Substitutions in a minibinder directed at a DUF1893 domain-containing protein

The target is a DUF1893 domain-containing protein from a Spirochaetales bacterium, and the sequence used may be a single domain of it. Its site comprises two helices, a short strand and the adjoining loops.

Target sequence: MTPPHWFKGHTLEQPFSLALYDWDGNLLFSHTGRWLYPLLAAQNFIETNALDGEKLLLHDRIAGRAAAALTILMGLRVVKVDLMSSLATKLYTKHGVDFSYNTLVERIDCQTESLLSDQMSLEEIARFIEERVAHNLENSHPQ

Starting binder, 93 residues: GESLAEQFAKKVRTSKIAWLAMLGIMQVVFDDEEEKFSKEELLKKLEEAIENDQSMSEEQKKQAKEYVKKNLDEVYEFYQPMKEDFGPDLANQ

Here is the predicted structure of the unmutated complex.
């Protein structure tokens, strides 16, 4: 899917860490939070408004492997990222996502990125994130 | 092993409203990185975070705020360790 001309040079407006647009460039959703919280909120926004993720454009500030997995599962297929990891690009490439970035690094410097592996499916990554959010379950939750 | 925090975490997996409350907790944890709130302060911050959340419908905001107020002890116990648990995961933003 080829992004519109305006998106290729798009600059994420301060203080956003994440924004969703329609194909005409209208801002539909924005967030200023950190980590994966903006993506989780975007997921709720898309579901609540019954939007088709394949018709949206995502501009994200930072994307590692976890962010890429959640983005793909939400149906998003056109993505621009300011700081992208090579690990995220592998997932985007594998799943046919059109992506671009301003800066590429081998990995995002965070614990989540180091705990995930190339062997994990998208769904396994999402479940891992859910468990980290609900962190107390691992200490006492029966498997 | 059934702490109040563990009870809340289980609900996050199966209840949309508990999941929305968790979004509010994450906003408070990540936005006020240096501050650790008392139970009463946390309630006020969560109500503000939920009310301002663009992802939530008005009904979701109402239900999430009611949930947090009704279940504040569980929510507070879940909140307390979160800053320590998620510090390394801030992606150095």

On the target, the helices contribute residues from Y37 to T48 and from E130 to H135, the strand runs from L28 to H31, and the loops include R34, W35 and N136 to N139. All structures and effects on binding are presumably reasonable guesses from a prediction model, not measurements. Every substitution is in the binder, and each variant is made from and compared with the template, the best design up to that point.

Variant 1 is E6Q+Q27F+D89L+L90Q. E6 grazes target L137, Q27 hydrogen-bonds to target Y37, and L90 rests on target R34. D89 forms a salt bridge with target R132 and hydrogen bonds to target Q111 and T112. The variant is a far poorer predicted binder, with no reliable placement on the target. Leucine and phenylalanine cannot reproduce those side-chain bonds, which may contribute, although no substitution is isolated.

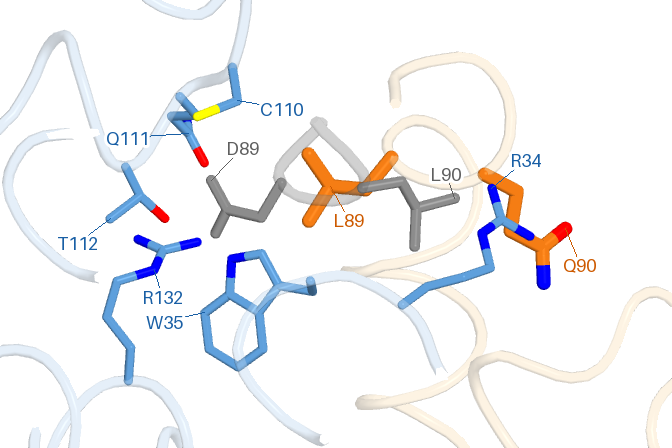
D89L and L90Q laid onto the earlier pose near target R34, W35, T112 and R132, with old side chains gray, new ones orange and target residues blue. Here and below, any dashes link polar atoms that lie close in one sampled model; the discussion ignores those that don't recur across predictions.

Variant 2 is R13F+L23I+F86L+A91Y. R13 pairs with target E131, L23 lies against target Y37 and L40, and F86 against target W35, R132 and V133, while A91 has no stable partner. The modelled interface deteriorates sharply, and the binder's position becomes uncertain. Removing a salt bridge while reshaping two hydrophobic contacts may be too much disruption at once.

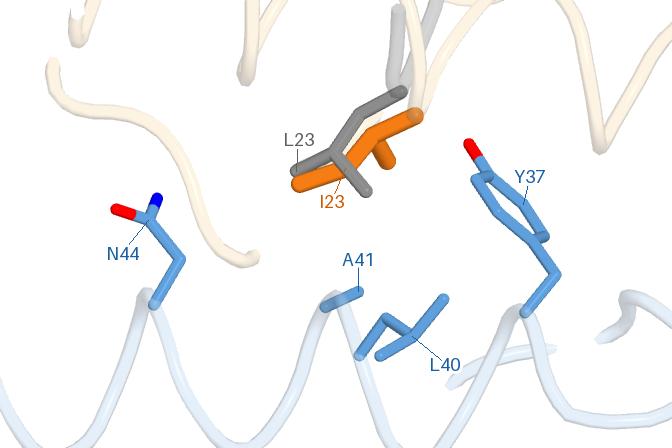
L23I beside target Y37, L40, A41 and N44.

In variant 3, V12A+P81K, the old valine makes no lasting contact and the proline only brushes target H135. It scores below the template. K81 reaches target L137, but the binder shifts and its M26 leaves target W35, L40 and V133. That lost packing may outweigh the contacts gained.

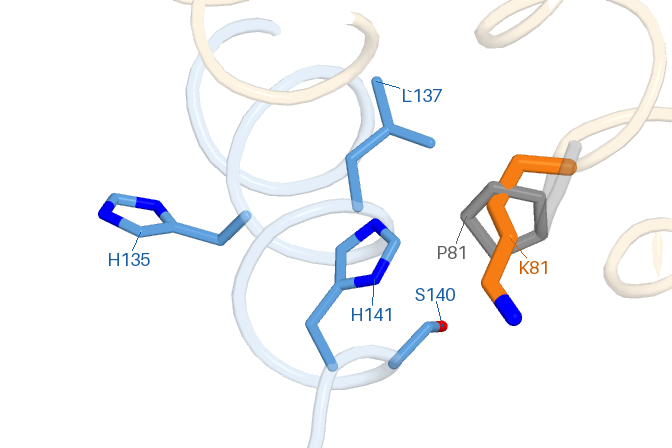
P81K with target H135, L137, S140 and H141.

Variant 4 is A9F+K10S+L20Y+M22W. A9 sits against target A134 and M22 against target V133, L20 is marginally in contact with target N44, and K10 has no regular partner. It scores far below the template and yields no dependable pose. Three large aromatic side chains arrive together and plausibly crowd the interface.

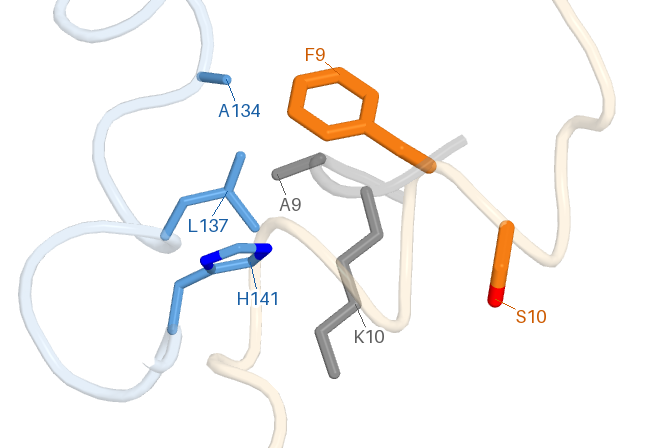
A9F and K10S laid onto the earlier pose near target A134, L137 and H141.

Variant 5, E6R+E33P, replaces a glutamate that skims target L137 and another that forms a salt bridge with target R34. The result is a poorer predicted binder. R6 hydrogen-bonds to the backbone of target E138, but P33 has no partner, and binder M26 loses target L40 and V133. Proline may distort its loop, though either substitution could be responsible.

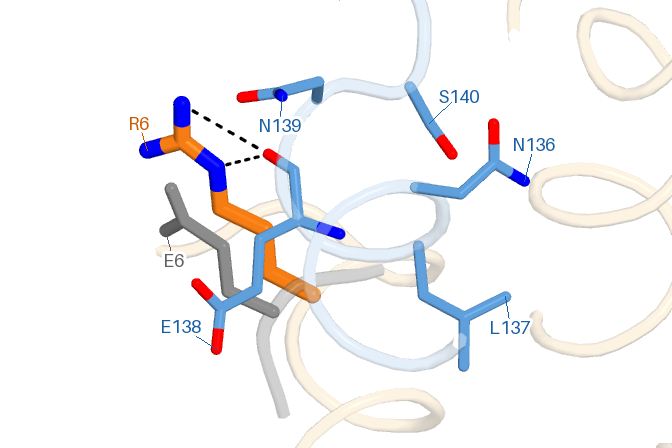
E6R next to target residues N136 to S140.

Variant 6 is F78Y+M82K. F78 lies on target A134 and H135, and M82 has slight contact with target H135. The modelled interface improves, and this variant becomes the template. In a shifted pose, Y78 hydrogen-bonds to the backbone of target V133, K82 lies along target L137, and binder R13 gains a bond to target H135. Some hydrophobic packing is lost elsewhere. Tyrosine keeps the ring and adds a hydroxyl, which probably suits the exposed backbone near the end of this target helix, but the two substitutions share the credit.

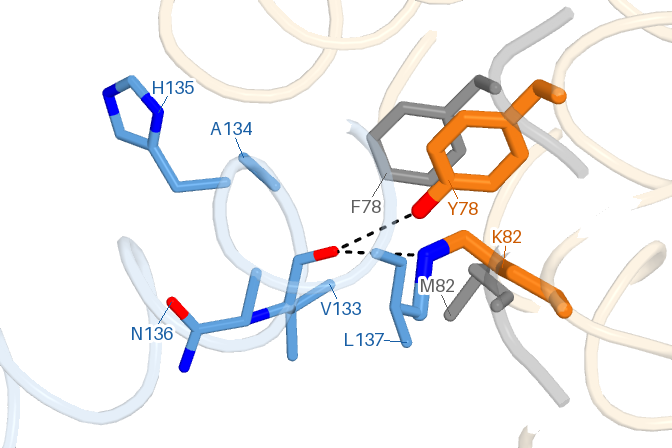
F78Y and M82K with target residues V133 to L137.

Variant 7 is E6K+L90A. In this template E6 is close to the like charge of target E138, and L90 leans on target W35. The variant is a much poorer predicted binder. K6 only grazes target E138, A90 only grazes target I62, and the hydrogen bonds from binder R13 to target H135 and from binder Y78 to target V133 disappear. Reversing the charge produces no salt bridge, and the lost bonds may account for the decline.

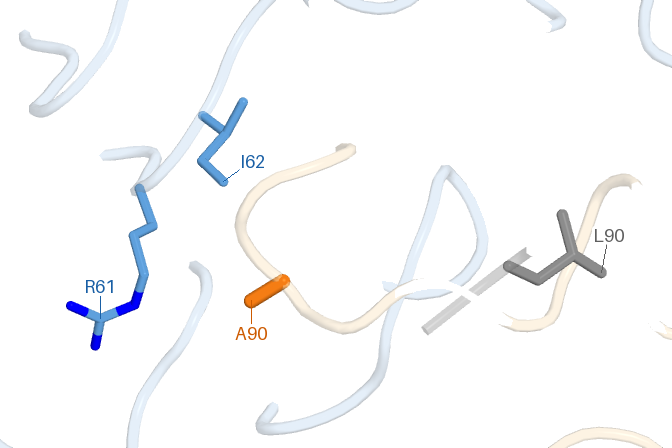
L90A near target R61 and I62, with the old binder laid onto the new pose.

Variant 8, E33D+E84K, shortens the partner of target R34 and reverses a charge that has no steady contact. It scores about level with the template, which is kept. Neither new residue holds on to the target, but the pose moves, binder F30 gains target W35, and binder D89 bonds to target Q111 and T112. The salt bridge to target R34 appears dispensable here, perhaps because these gains offset it.

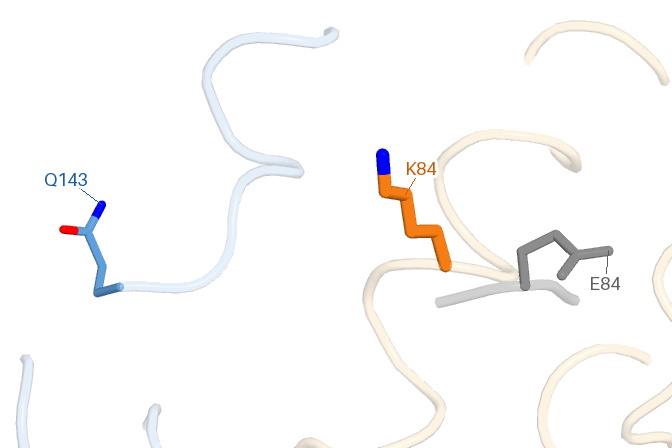
E84K with target Q143.

Variant 9 is A9G+F37Y. A9 contacts target A134, whereas the binder's F37 is in a loop with no persistent target contact. This is a better predicted binder and takes over as template. G9 retains only a light touch on target A134, and the binder's new Y37 also lacks a partner. A shift in pose ends the like-charge encounter between binder E6 and target E138, which may help, but the new residues' contacts do not explain the gain.

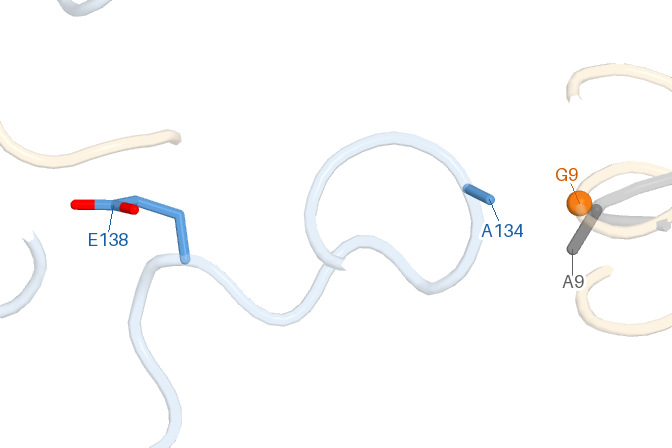
A9G with target A134 and E138.

Variant 10 is F30L+F86M. F30 spans target G33, R34 and Y37, while F86 has no stable contact in this template. The modelled interface deteriorates. L30 keeps only target R34 and M86 finds no partner, although binder D89 gains contacts with target Q111 and T112. A broad ring at position 30 probably covers this loop better than leucine can.

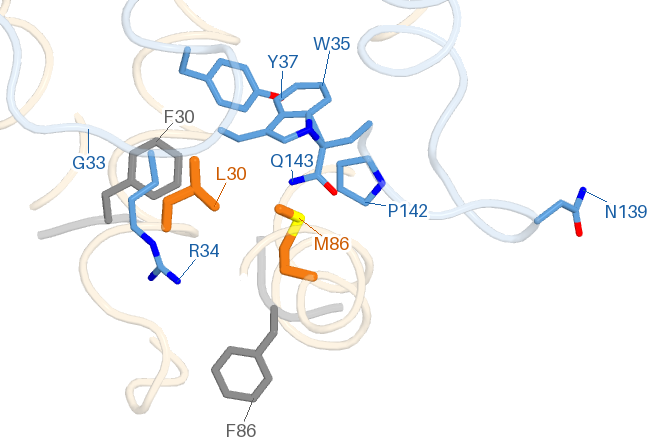
F30L and F86M with target residues including G33, R34, W35 and Y37.

Variant 11 is G9A+L20I+K82Y+L90R. G9 and L20 lightly touch target A134 and N44 respectively, K82 now hydrogen-bonds to target N136, and L90 rests on target R34. It scores far below the template. The pose shifts, with I20 against target N44, A9 and Y82 making only glancing contacts, and R90 unpaired. Loss of the lysine's hydrogen bond is one possible cause among several.

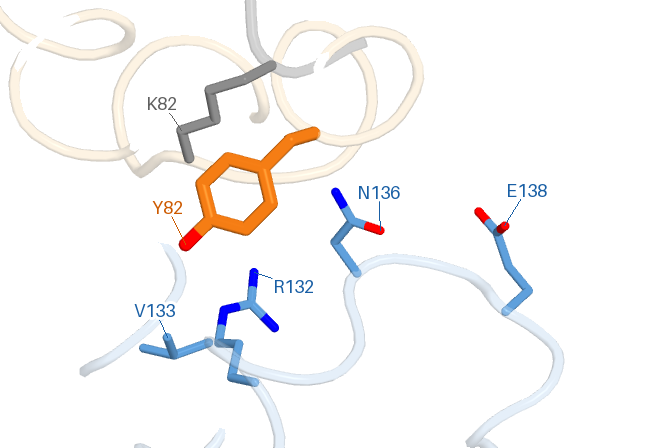
K82Y with target R132, V133, N136 and E138.

Variant 12 is R13N+S55N. R13 engages target E131, A134 and H135. S55 fits among target F29, A41, N44 and F45, bonding to N44 through both side chain and backbone. The modelled interface deteriorates severely, leaving no trustworthy pose. Asparagine may be too bulky for the serine's niche, too short to replace the arginine, or both.

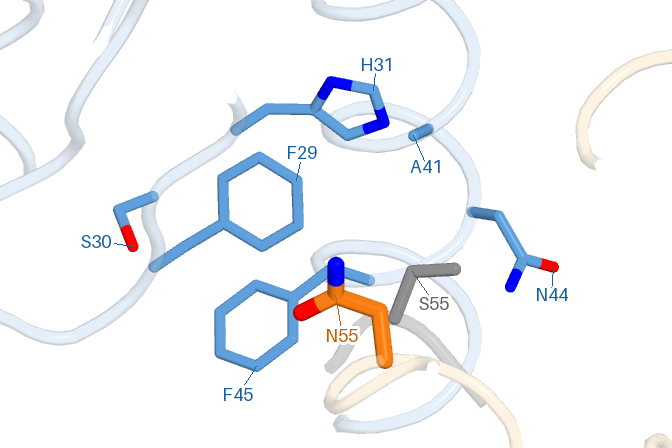
S55N among target F29, S30, H31, A41, N44 and F45.

Variant 13, L90A+A91S, alters residues that contact target R34 and I108 respectively. Predicted binding is essentially unchanged, and the template stays. Both contacts vanish, as does the bond from binder R13 to target H135, so none seems essential. This points toward E6K as the liability in variant 7, although the templates differ.

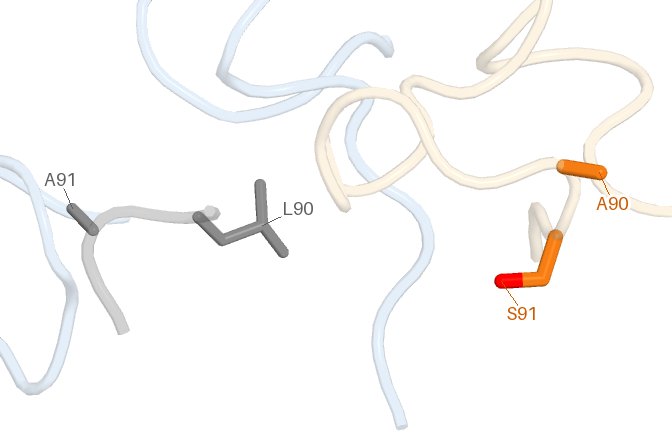
L90A and A91S, with the old binder laid onto the new pose and no target residue near enough to draw.

Variant 14 is K82V+N92Y. K82 bonds to and lies against target N136, and N92 skims target I62 and I108. It is a poorer predicted binder. The pose moves, Y92 settles on target D109 and C110, and binder D89 pairs with target R132, but V82 loses touch with the target. As in variant 11, the decline is consistent with a need for a long polar side chain at position 82.

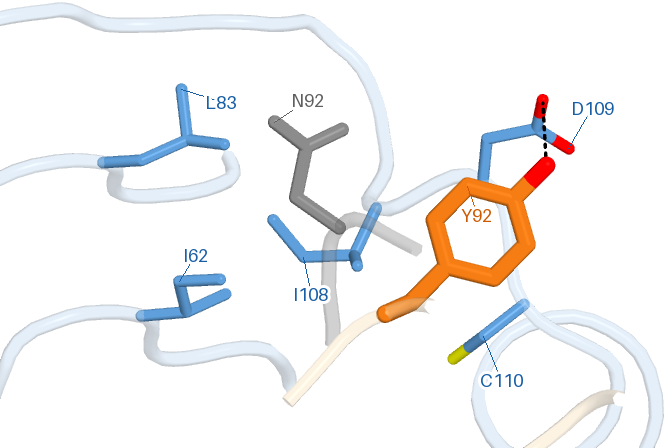
N92Y with target I62, I108, D109 and C110.

Variant 15, R13F+L90F, replaces the arginine that contacts target E131, A134 and H135 and the leucine on target R34. It scores far below the template. The binder adopts a different pose in which neither phenylalanine has a steady partner. Since position 90 tolerates alanine, the ring facing acidic target E131 is the likelier problem, though added bulk at 90 is not excluded.

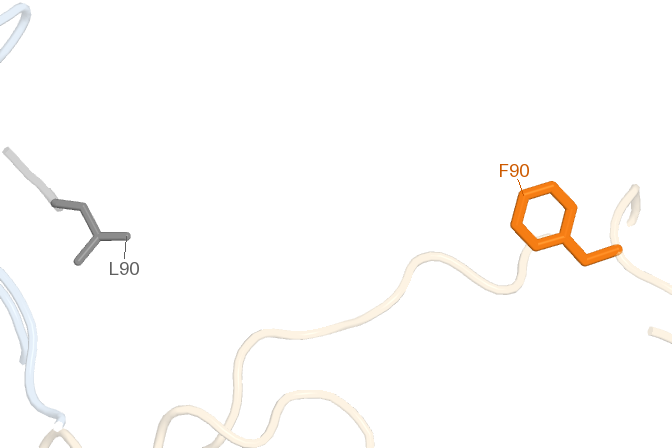
L90F, with the old binder laid onto the new pose and no target residue within drawing range.

Variant 16 is L23I+Y78R. L23 contacts target A41, and Y78 bonds to the backbone of target V133 while lying against target N136. The modelled interface deteriorates greatly. In a displaced pose, I23 meets target Y37, R78 reaches target S140, and binder R13 loses target A134 and H135. Flexible arginine may fail to anchor this region as tyrosine does, and isoleucine, branched near its backbone, may fit the helix face less well.

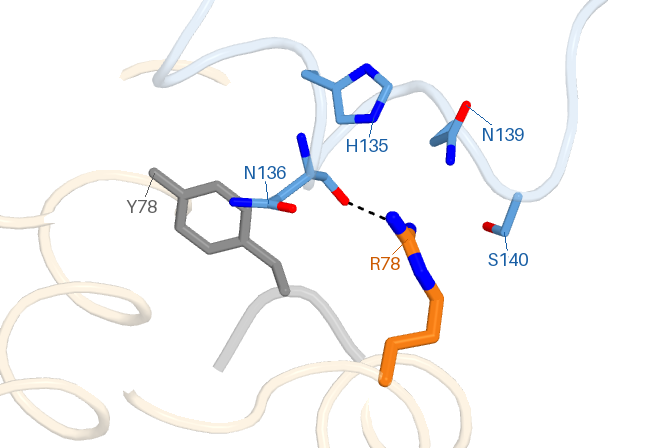
Y78R near target H135, N136, N139 and S140, with the old binder laid onto the new pose.

Variant 17 is V12I+W19F+Q27H+P81A. V12 grazes target V133 and A134, W19 covers target L40 and N44, Q27 hydrogen-bonds to target H31, and P81 brushes target N136. It scores above the template and replaces it. I12 now packs against target V133, F19 keeps target L40, H27 has no steady contact, and A81 remains marginal. Binder R13 loses target A134 and H135, while binder D85 gains target N136. Closer hydrophobic packing and removal of a proline from a helix are both plausible benefits, but neither is isolated.

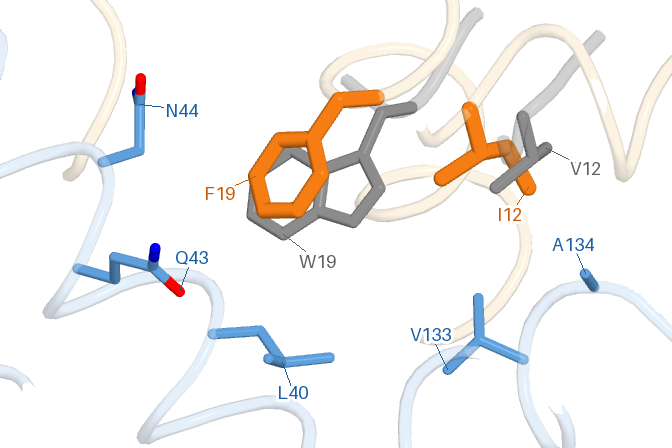
W19F and V12I with target L40, N44, V133 and A134.

Variant 18 is D85Q+F86M. D85 lies against target N136 and L137, and F86 now against target W35 and R132. This is a far poorer predicted binder. The pose shifts and both new residues lose contact. The lost aromatic packing may matter, as may the extra length of glutamine.

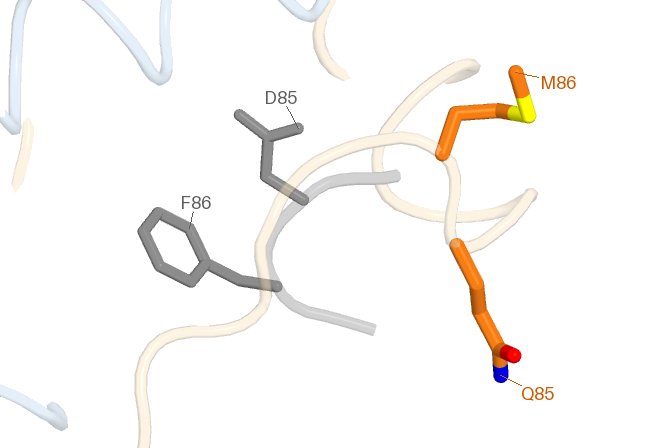
D85Q and F86M, with the old binder laid onto the new pose and no target residue close enough to show.

Variant 19 is R13Q+D85N. R13 forms salt bridges with target E130 and E131 but is also near the positive target R127, and D85 contacts target N136 and L137. The modelled interface improves, making this the template. Q13 hydrogen-bonds to target E131 and lies on target A134. N85 bonds to target E138 and the backbone of target N136, and through its own backbone to target N139. Binder K82 trades two bonds to the target backbone for one to target Y37. The neutral amides probably keep polar contacts while avoiding like charges, so the earlier losses at position 13 need not reflect a requirement for arginine.

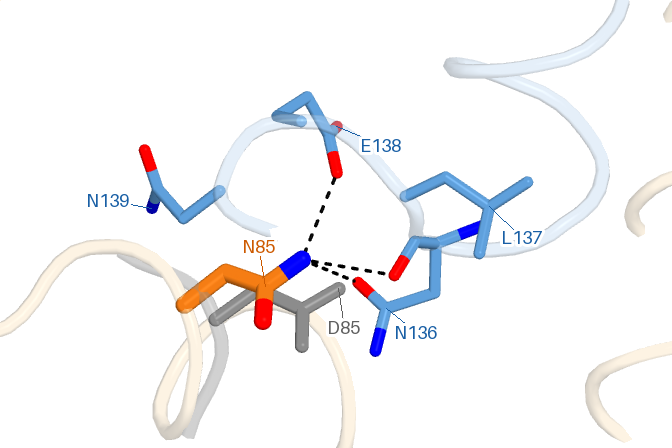
D85N with target residues N136 to N139, with the old binder laid onto the new pose.

Variant 19 is the best design overall, a far better predicted binder than the start, with a confidently modelled interface. It carries A9G+V12I+R13Q+W19F+Q27H+F37Y+F78Y+P81A+M82K+D85N.

Final binder: GESLAEQFGKKIQTSKIAFLAMLGIMHVVFDDEEEKYSKEELLKKLEEAIENDQSMSEEQKKQAKEYVKKNLDEVYEYYQAKKENFGPDLANQ

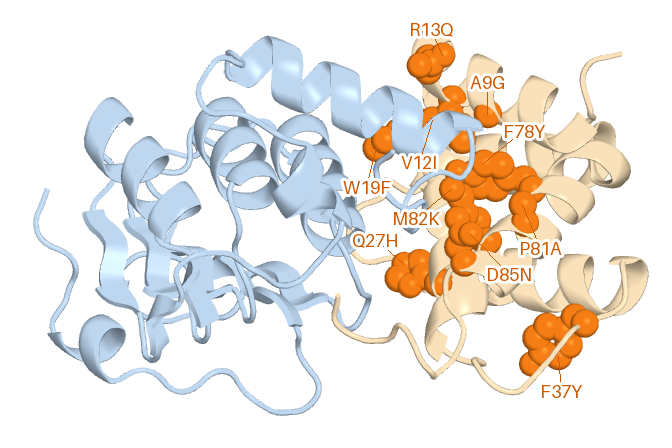
The whole final complex, with the target pale blue, the binder pale orange and side chains that differ from the start as orange spheres.

The predictions favor a hydrophobic binder helix, with F19, M22, L23, M26 and F30 covering target Y37, L40, A41, V133 and the loop at R34, and a further aromatic ring, F86, on target W35 and Y37. Polar contacts border this core. Binder K16 meets target N44 and E47, Q54 bonds to target S30, the small S55 to target N44, and Q60 to target T48. On the other side, the models favor a long neutral amide at position 13 for target E131, tyrosine at 78 for the backbone of target V133, lysine at 82 for target N136 and E138, and a short amide at 85 for the same loop.

Because substitutions come in groups, the cautions are provisional. The predictions disfavor aromatic or short side chains at binder position 13, several bulky additions around 9, 20 and 22, isoleucine at 23, enlargement of S55, a positive charge at 6, and replacement of F30, Y78, K82 or F86. Positions 84, 90 and 91 tolerate some change, and extra contacts from the binder's tail do not by themselves bring better predicted binding.